An exposed strand poses a mixed chemical problem: its backbone offers hydrogen bonds that demand precise alignment, while the nonpolar side chains around it need a complementary surface. The site considered here, on a DUF4325 domain-containing protein from Streptococcus suis, combines such a strand with neighboring loops and helices. The binder is a nanobody. All structures and binding outcomes described here are computed rather than measured.

Target sequence: MITIRLNFKKSLIAISGREFGKDVYRNQIRNYLVGNEPVSLEFPDNIEAVASSFPQGLFSEELEKIGYEGVRKKYSVHSNVDGFVENFWESFE

Starting nanobody: QVQLVESGGGLVQAGGSLRLSCAASGAGFRDSAITWFRQAPGKEREFVAAVLPDGSFTTYLPSVKGRFTISRDNAKNTVYLQMSSLKPEDTAVYYCGGLGELITTDPDDISYWGQGTQVTVSS

Backbone model:
């Protein structure tokens, strides 16, 4: 299990955008991956919402390698914000 | 580049209502989160409310929550701030601005601003 604590400016409240998602993956996730080991992504409390294109951007490289089912099996998302995790996965679909 | 123009400000009695408009022109409005800030005399710009590009998420300064409602009409390239139960402390120049598809509470992060519209609430 690899735990990655994502970092964003504390002034940010909501994030959106496929290209921003790709940047977060490249800068904060890609270099910490170990084979097929499961990954836990932890979002900071200041991020209260994501829009649909952000999760798809975040996982765009992984989608090409392991598909939707693979991403759902490999990745878990954690947040202290109520409803965030459900919204995240709904936005991914 | 997105260009923003605020309108709808004016003088209103305490307890009254106003609707501000943030009209956008140029490419990229539908991919832009829009945030309202306000600046009272002698104070820094203060976050008021924001809406994501698809309208799926809104957020408010706690002191205006329940009194102000932000919404957007993407067909008209316009974001609205409906202000109700206005108080003298709401007196300020109101600005809309954006940081691409992101919502921020820090005015120093904003990439583009409108010119502002004055709201004055008399007691």
């Amino acid at each position: 299990m690899i735990t990655i604590r994502l970092n964003f400016k504390k002034s940010l409240i909501a994030i959106s955008g496929r290209e921003f998602g790709k940047d977060v993956y490249r800068n904060q996730i890609r270099n910490y991956l170990v084979g097929n080991e499961p990954v836990s992504l932890e979002f900071p409390d200041n991020i209260e919402a994501v829009a649909s294109s952000f999760p798809q951007g975040l996982f765009s490289e992984e989608l090409e390698k392991i598909g939707y089912e693979g991403v759902r099996k490999k990745y878990s998302v954690h947040s202290n914000v109520d409803g965030f995790v459900e919204n995240f996965w709904e936005s991914f679909e | 580049q997105v260009q923003l123009v605020e309108s709808g400000g004016g003088l209103v009695q305490a307890g009254g209502s106003l609707r501000l408009s943030c009209a956008a022109s140029g490419a990229g409005f539908r991919d832009s989160a829009i945030t309202w800030f306000r600046q009272a005399p002698g104070k820094e710009r203060e976050f008021v409310a924001a809406v994501l590009p698809d309208g799926s998420f809104t957020t408010y300064l706690p002191s205006v929550k329940g009194r102000f409602t932000i919404s957007r009409d993407n067909a008209k390239n316009t974001v609205y701030l409906q202000m109700s139960s206005l108080k003298p402390e709401d007196t300020a120049v109101y600005y809309c601005g954006g940081l691409g598809e992101l919502i921020t509470t820090d005015p120093d992060d904003i990439s583009y601003w409108g010119q502002g519209t004055q709201v004055t609430v008399s007691s």

The target strand runs from Ile13 to Ala14 and Ile15. In the starting model, the nanobody's CDR3 loop pairs with the backbone of target Ser11, Ile13 and Ala14, while its CDR2 loop covers target Ile13, Ala14, Glu48 and Ala49. Each candidate makes one replacement in the working design, the best so far, and is compared with it.

Problem: What does p.Phe57Met in CDR2 do to the starting design?

Solution: Predicted binding is weaker, so Phe57 stays. Its ring lies against target Ile13, Ala14, Glu48 and Ala49, whereas methionine keeps only Ala49. A flexible chain probably covers this patch less well than a broad ring.

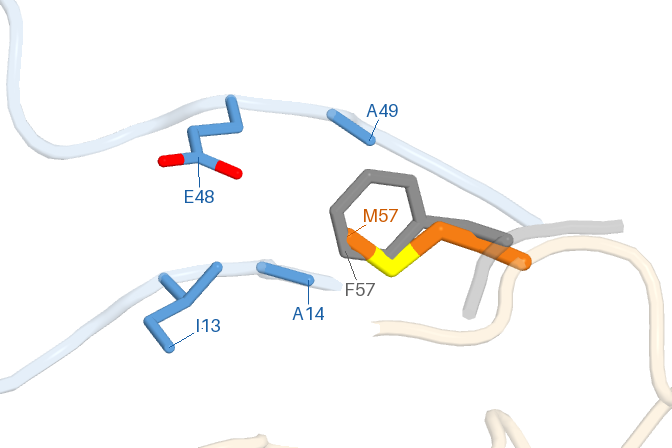
The p.Phe57Met replacement, with the old side chain in gray, the new one in orange, and target Ile13, Ala14, Glu48 and Ala49 in blue. These views use one predicted model apiece and draw its polar contacts as dashes; the discussion ignores those that don't recur across predictions.

Problem: How does p.Leu102Val in CDR3 fare?

Solution: This candidate is a poorer predicted binder and is set aside. Both leucine and the shorter, beta-branched valine touch target Leu12, Ile15 and Phe20, so the contacts do not explain the difference.

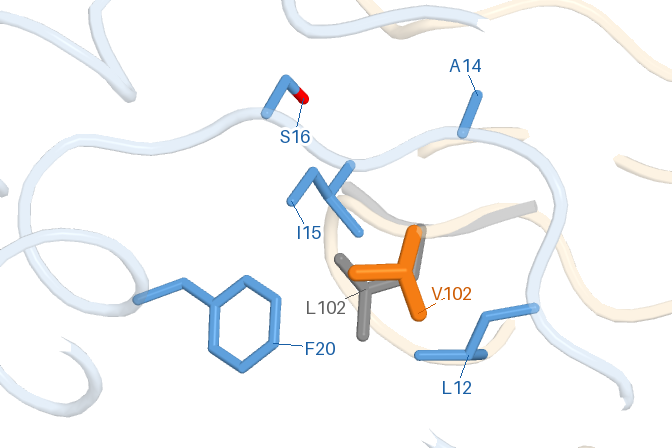
The p.Leu102Val replacement beside target Leu12, Ile15 and Phe20.

Problem: What follows from p.Thr105Arg in CDR3?

Solution: It is predicted to strengthen binding and joins the working design. Arginine preserves the backbone pairing with target Ser11 and the contact with Ile13. It trades threonine's additional hydrogen bond to the Ser11 backbone for one to the backbone of target Lys10, and also rests against Ser11. Binder Phe47 and Ile103 gain contact with target Ile13, so the benefit may be spread across several residues.

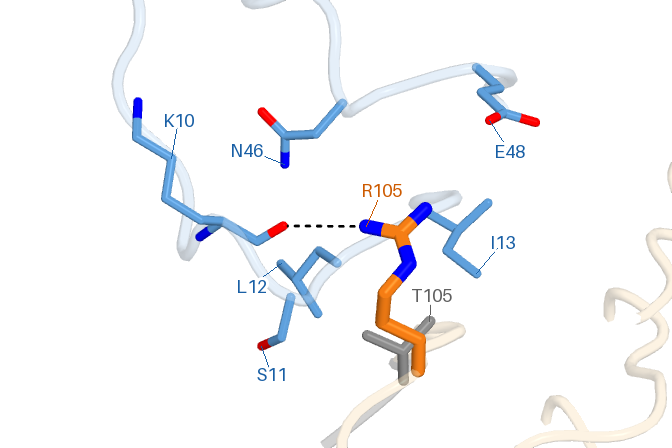
The p.Thr105Arg replacement near target Lys10, Ser11 and Ile13.

Problem: How does p.Gly100Arg in CDR3 compare?

Solution: The candidate is superior by the score, and Arg100 is carried forward. Neither residue holds a steady contact with the target. Next door, the backbone of binder Glu101 gains a hydrogen bond to target Ser16, while binder Phe57 loses touch with target Ile13. Replacing a flexible glycine may help indirectly by shaping the loop.

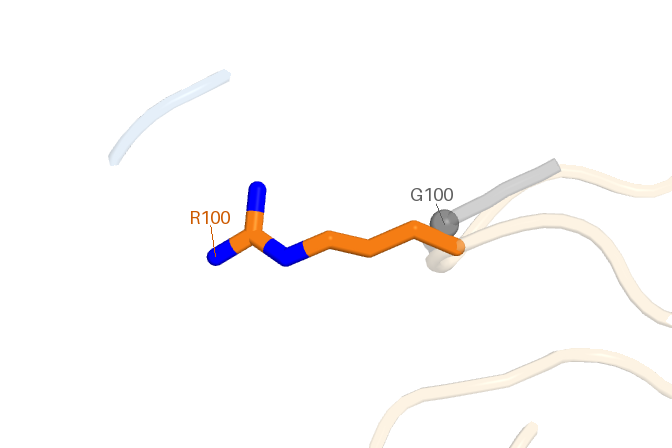
The p.Gly100Arg replacement, with no target residue close enough to draw.

Problem: What is the effect of p.Ser56Trp in CDR2?

Solution: It is predicted to weaken binding, and serine remains. Serine only grazes target Ala51, while tryptophan reaches target Val50 and Asn87. The added contacts do not account for the loss, though accommodating so bulky a ring may carry a cost.

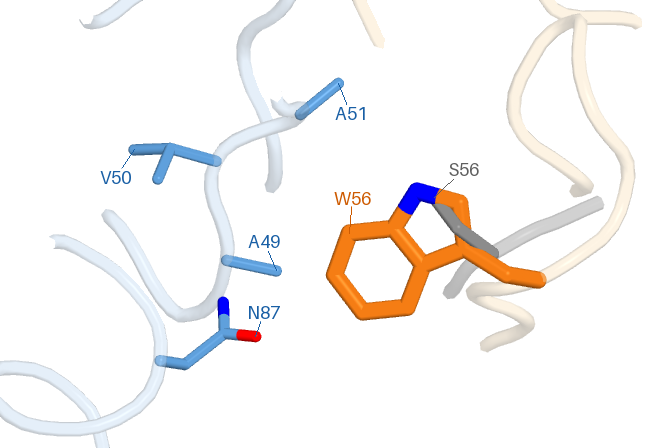
The p.Ser56Trp replacement with target Val50, Ala51 and Asn87.

Problem: What happens with p.Asp31Ser in CDR1?

Solution: Predicted binding is about the same, and the working design keeps Asp31. Neither side chain engages the target steadily, which may be why removing the negative charge matters little.

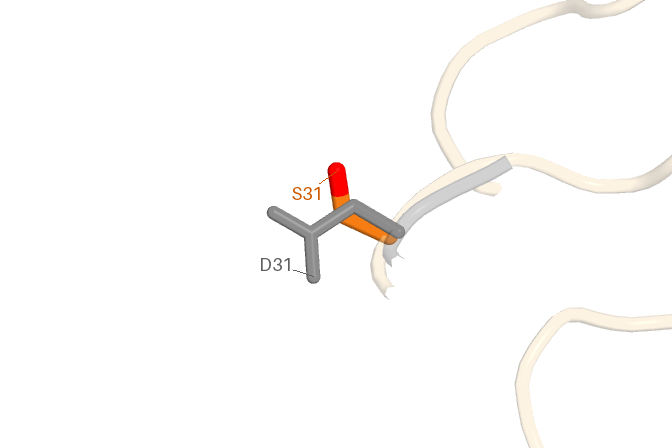
The p.Asp31Ser replacement, with no target residue within drawing range.

Problem: Does p.Thr59Asn in CDR2 alter predicted binding?

Solution: Not appreciably, so Thr59 stays. Both residues lean on target Ile13 and hydrogen-bond to target Glu48. Either small polar side chain appears able to do this job.

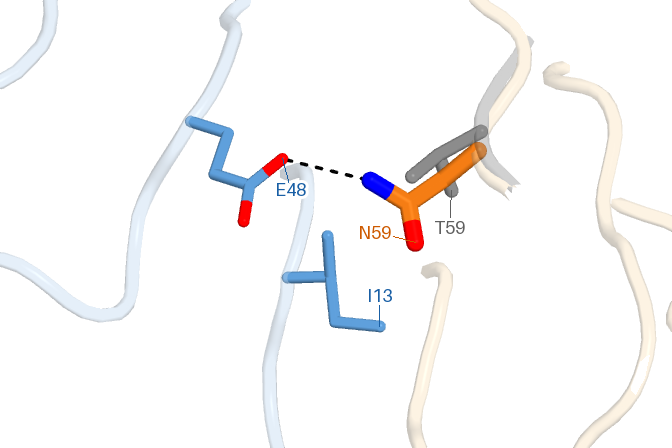
The p.Thr59Asn replacement beside target Ile13 and Glu48.

Problem: What comes of p.Arg105Thr, which restores the original CDR3 residue?

Solution: The two designs are about level by the score, and Arg105 is retained. Threonine keeps the backbone pairing with target Ser11 and the contact with Ile13, and binder Phe57 regains its own contact with Ile13. Arginine's earlier advantage is not evident now that Arg100 is present, so it may depend on context or be less secure than it first seemed.

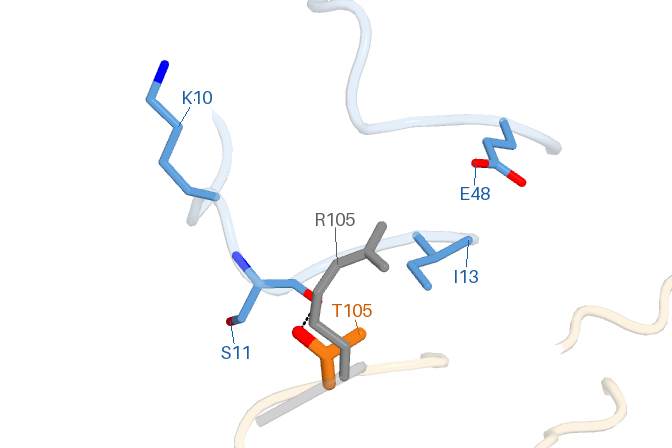
The p.Arg105Thr replacement near target Lys10, Ser11 and Ile13.

Problem: How does the design respond to p.Ile103Val in CDR3?

Solution: Predicted binding is essentially unchanged, and isoleucine is kept. Both residues pair with the backbone of target Ile13 and Ala14 and nestle against those same residues. Main-chain hydrogen bonds need no particular side-chain atoms, and isoleucine's extra carbon seems dispensable.

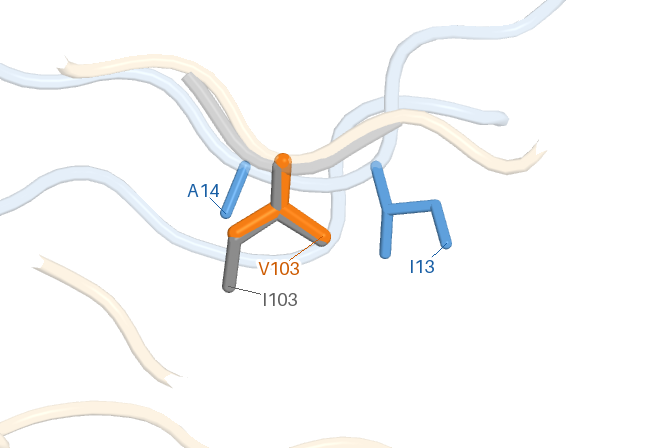
The p.Ile103Val replacement alongside target Ile13 and Ala14.

Problem: What does p.Leu102Gly in CDR3 do?

Solution: Predicted binding is far stronger, and this candidate becomes the working design. Leucine's contacts with target Leu12, Ile15 and Phe20 give way to a hydrogen bond from the glycine backbone to target Ser16. In CDR2, binder Leu52, Pro53 and Asp54 gain contacts with target Val50, Ser16 and Ala51, respectively, although binder Glu101 and Thr104 lose hydrogen bonds to target Ser16 and Ser11.

Glycine has no side chain and can adopt backbone angles that other residues resist, which plausibly lets both loops settle against the target. Since valine is inferior to leucine by the score, merely shortening the side chain does not seem to be enough.

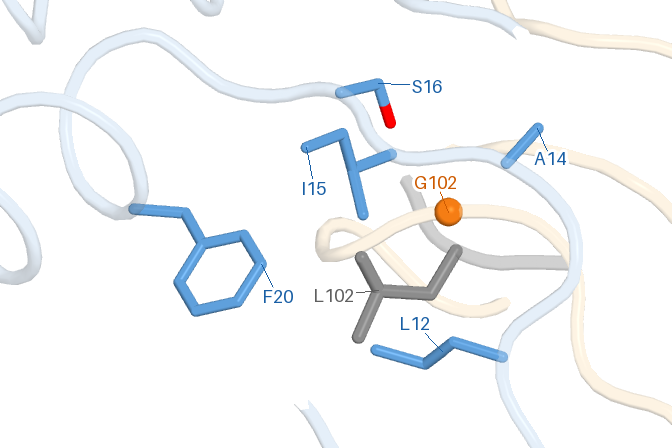
The p.Leu102Gly replacement with target Leu12, Ile15, Ser16 and Phe20.

Problem: Where does p.Thr104Ser in CDR3 leave the design?

Solution: It is a comparable predicted binder, and Thr104 remains. Threonine only brushes target Ser11 and Leu12, whereas serine hydrogen-bonds to Ser11. Such a bond may gain little if it simply replaces one to water.

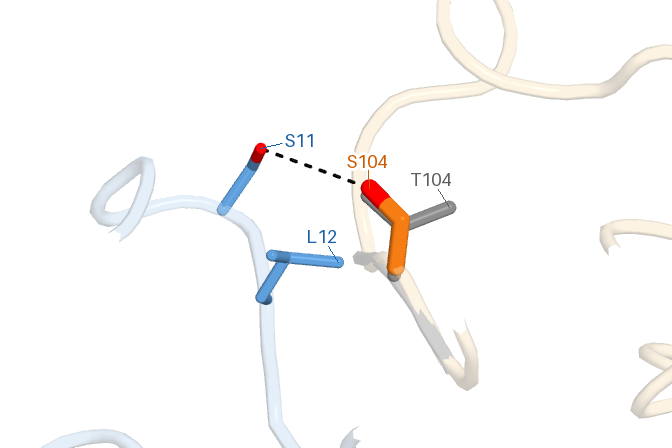
The p.Thr104Ser replacement beside target Ser11 and Leu12.

Problem: What is the result of p.Gly102Ser in CDR3?

Solution: The replacement is predicted to weaken binding, so glycine stays. Serine touches target Leu12 but lacks glycine's backbone bond to target Ser16. Binder Glu101 gains bonds to Ser16, yet the recently acquired CDR2 contacts with target Val50, Ser16 and Ala51 disappear. Even a small side chain seems to disturb the fit that glycine allows.

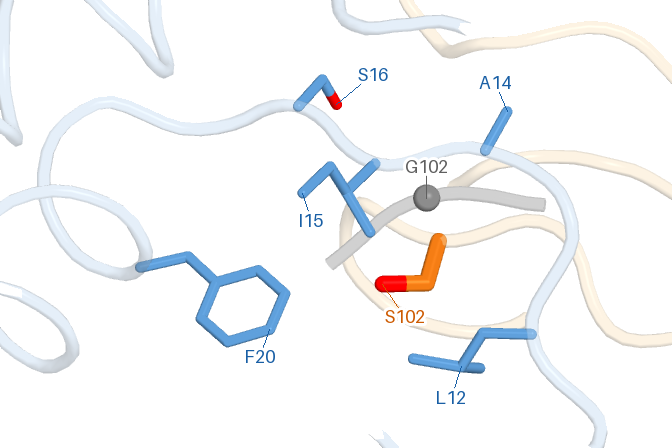
The p.Gly102Ser replacement near target Leu12, Ser16 and Phe20.

Problem: How does p.Glu101Gly in CDR3 turn out?

Solution: This candidate is inferior by the score, and Glu101 is retained. The backbone pairing with target Ser16 survives, but the contact with target Phe20 is lost. Glutamate's methylene groups can lie against an aromatic ring, so lost packing is a likely cause. Adjacent glycines may also leave the loop too mobile.

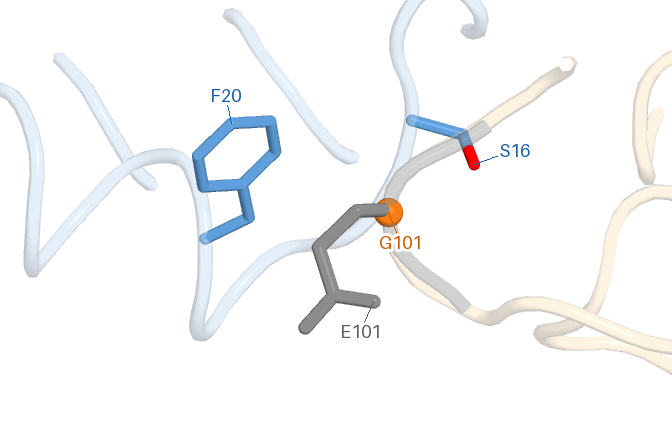
The p.Glu101Gly replacement with target Ser16 and Phe20.

Problem: What does p.Asp31Gln in CDR1 bring?

Solution: Predicted binding holds about steady, and Asp31 stays. Aspartate makes only glancing contact with target Ser16, and glutamine finds no lasting partner. As with serine, the result suggests a peripheral position.

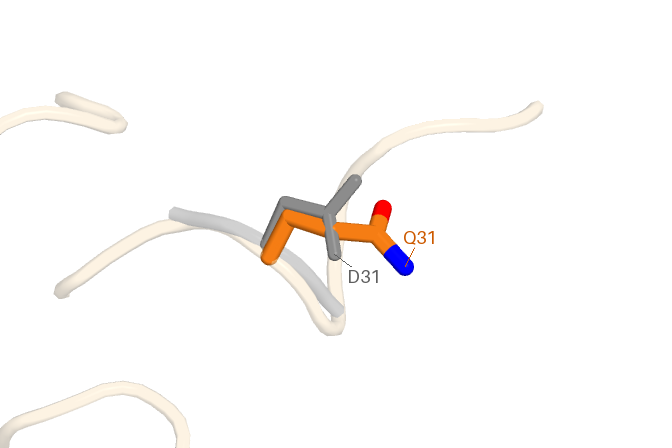
The p.Asp31Gln replacement, with no target residue near enough to show.

Problem: How does p.Leu52Glu in CDR2 affect the design?

Solution: Predicted binding is far weaker, and leucine is kept. Leucine sits against target Ala14, Val50 and Ala51, while glutamate retains only Ala51. Nearby, binder Asp54 loses its contact with Ala51 and bonds to the side chain of target Ser52 instead of its backbone. A carboxylate probably pays heavily for shedding water among these nonpolar side chains.

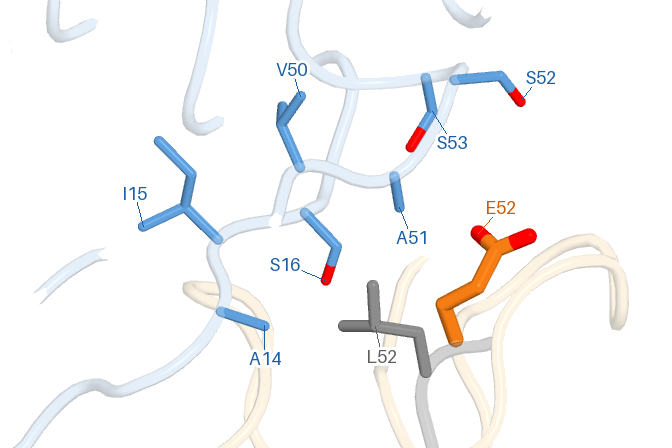
The p.Leu52Glu replacement among target Ala14, Val50, Ala51 and Ser52.

Problem: What happens with p.Gly102Tyr in CDR3?

Solution: The candidate is a much poorer predicted binder, so Gly102 remains. Tyrosine reaches target Leu12 and Phe20 but gives up the backbone bond to target Ser16. Binder Leu52 loses target Val50 and Ala51, and binder Pro53 loses Ser16. As with serine, local packing seems to come at the expense of the CDR2 fit.

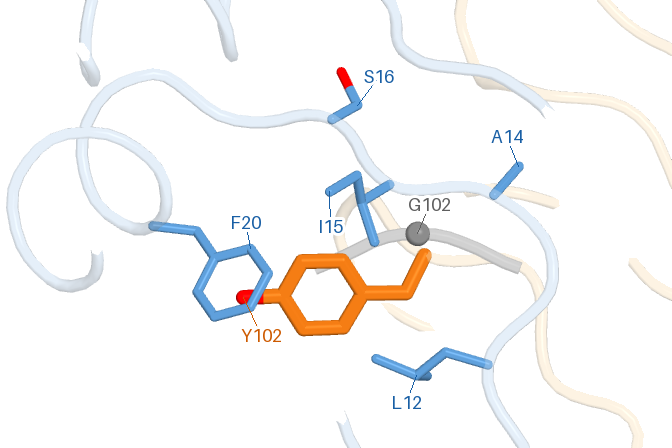
The p.Gly102Tyr replacement beside target Leu12, Ser16 and Phe20.

The best design overall carries p.Gly100Arg/p.Leu102Gly/p.Thr105Arg. Its predicted binding is far stronger than that of the starting nanobody, and its interface is modelled with confidence.

Final nanobody: QVQLVESGGGLVQAGGSLRLSCAASGAGFRDSAITWFRQAPGKEREFVAAVLPDGSFTTYLPSVKGRFTISRDNAKNTVYLQMSSLKPEDTAVYYCGGLREGITRDPDDISYWGQGTQVTVSS

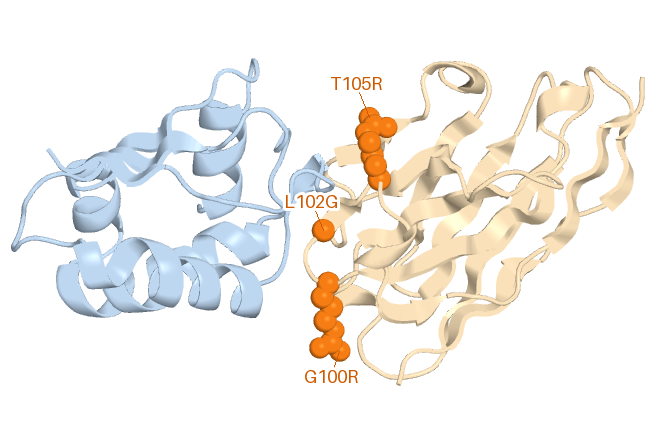
The final complex, with the target in pale blue, the binder in pale orange, and the side chains that differ from the start as orange spheres.

For this target, the predictions favor a CDR3 that binds largely through its backbone. Binder Ile103 pairs with target Ile13 and Ala14, binder Arg105 pairs with target Ser11, and binder residues 100 to 102 hydrogen-bond to target Ser16. Glycine is the clear preference at 102. That preference does not extend to its neighbors: arginine is favored over glycine at 100, and so is glutamate at 101, where it reaches target Phe20.

Around this pairing, the predictions favor nonpolar cover from CDR2, with leucine at 52 over target Ala14, Val50 and Ala51, and phenylalanine at 57 over target Ala14, Glu48 and Ala49. Binder Asp109 adds a salt bridge to target Lys9, and binder Phe47, Pro53 and Asp54 add packing, though no candidate tests these positions. The alternatives tried at binder positions 31, 59, 103 and 104 make little predicted difference, and the advantage of arginine over threonine at 105 is uncertain. The changes to avoid in the binder, as modelled, are a negative charge at 52, a bulky ring at 56, loss of the ring at 57, removal of the side chain at 101 and addition of a side chain at 102.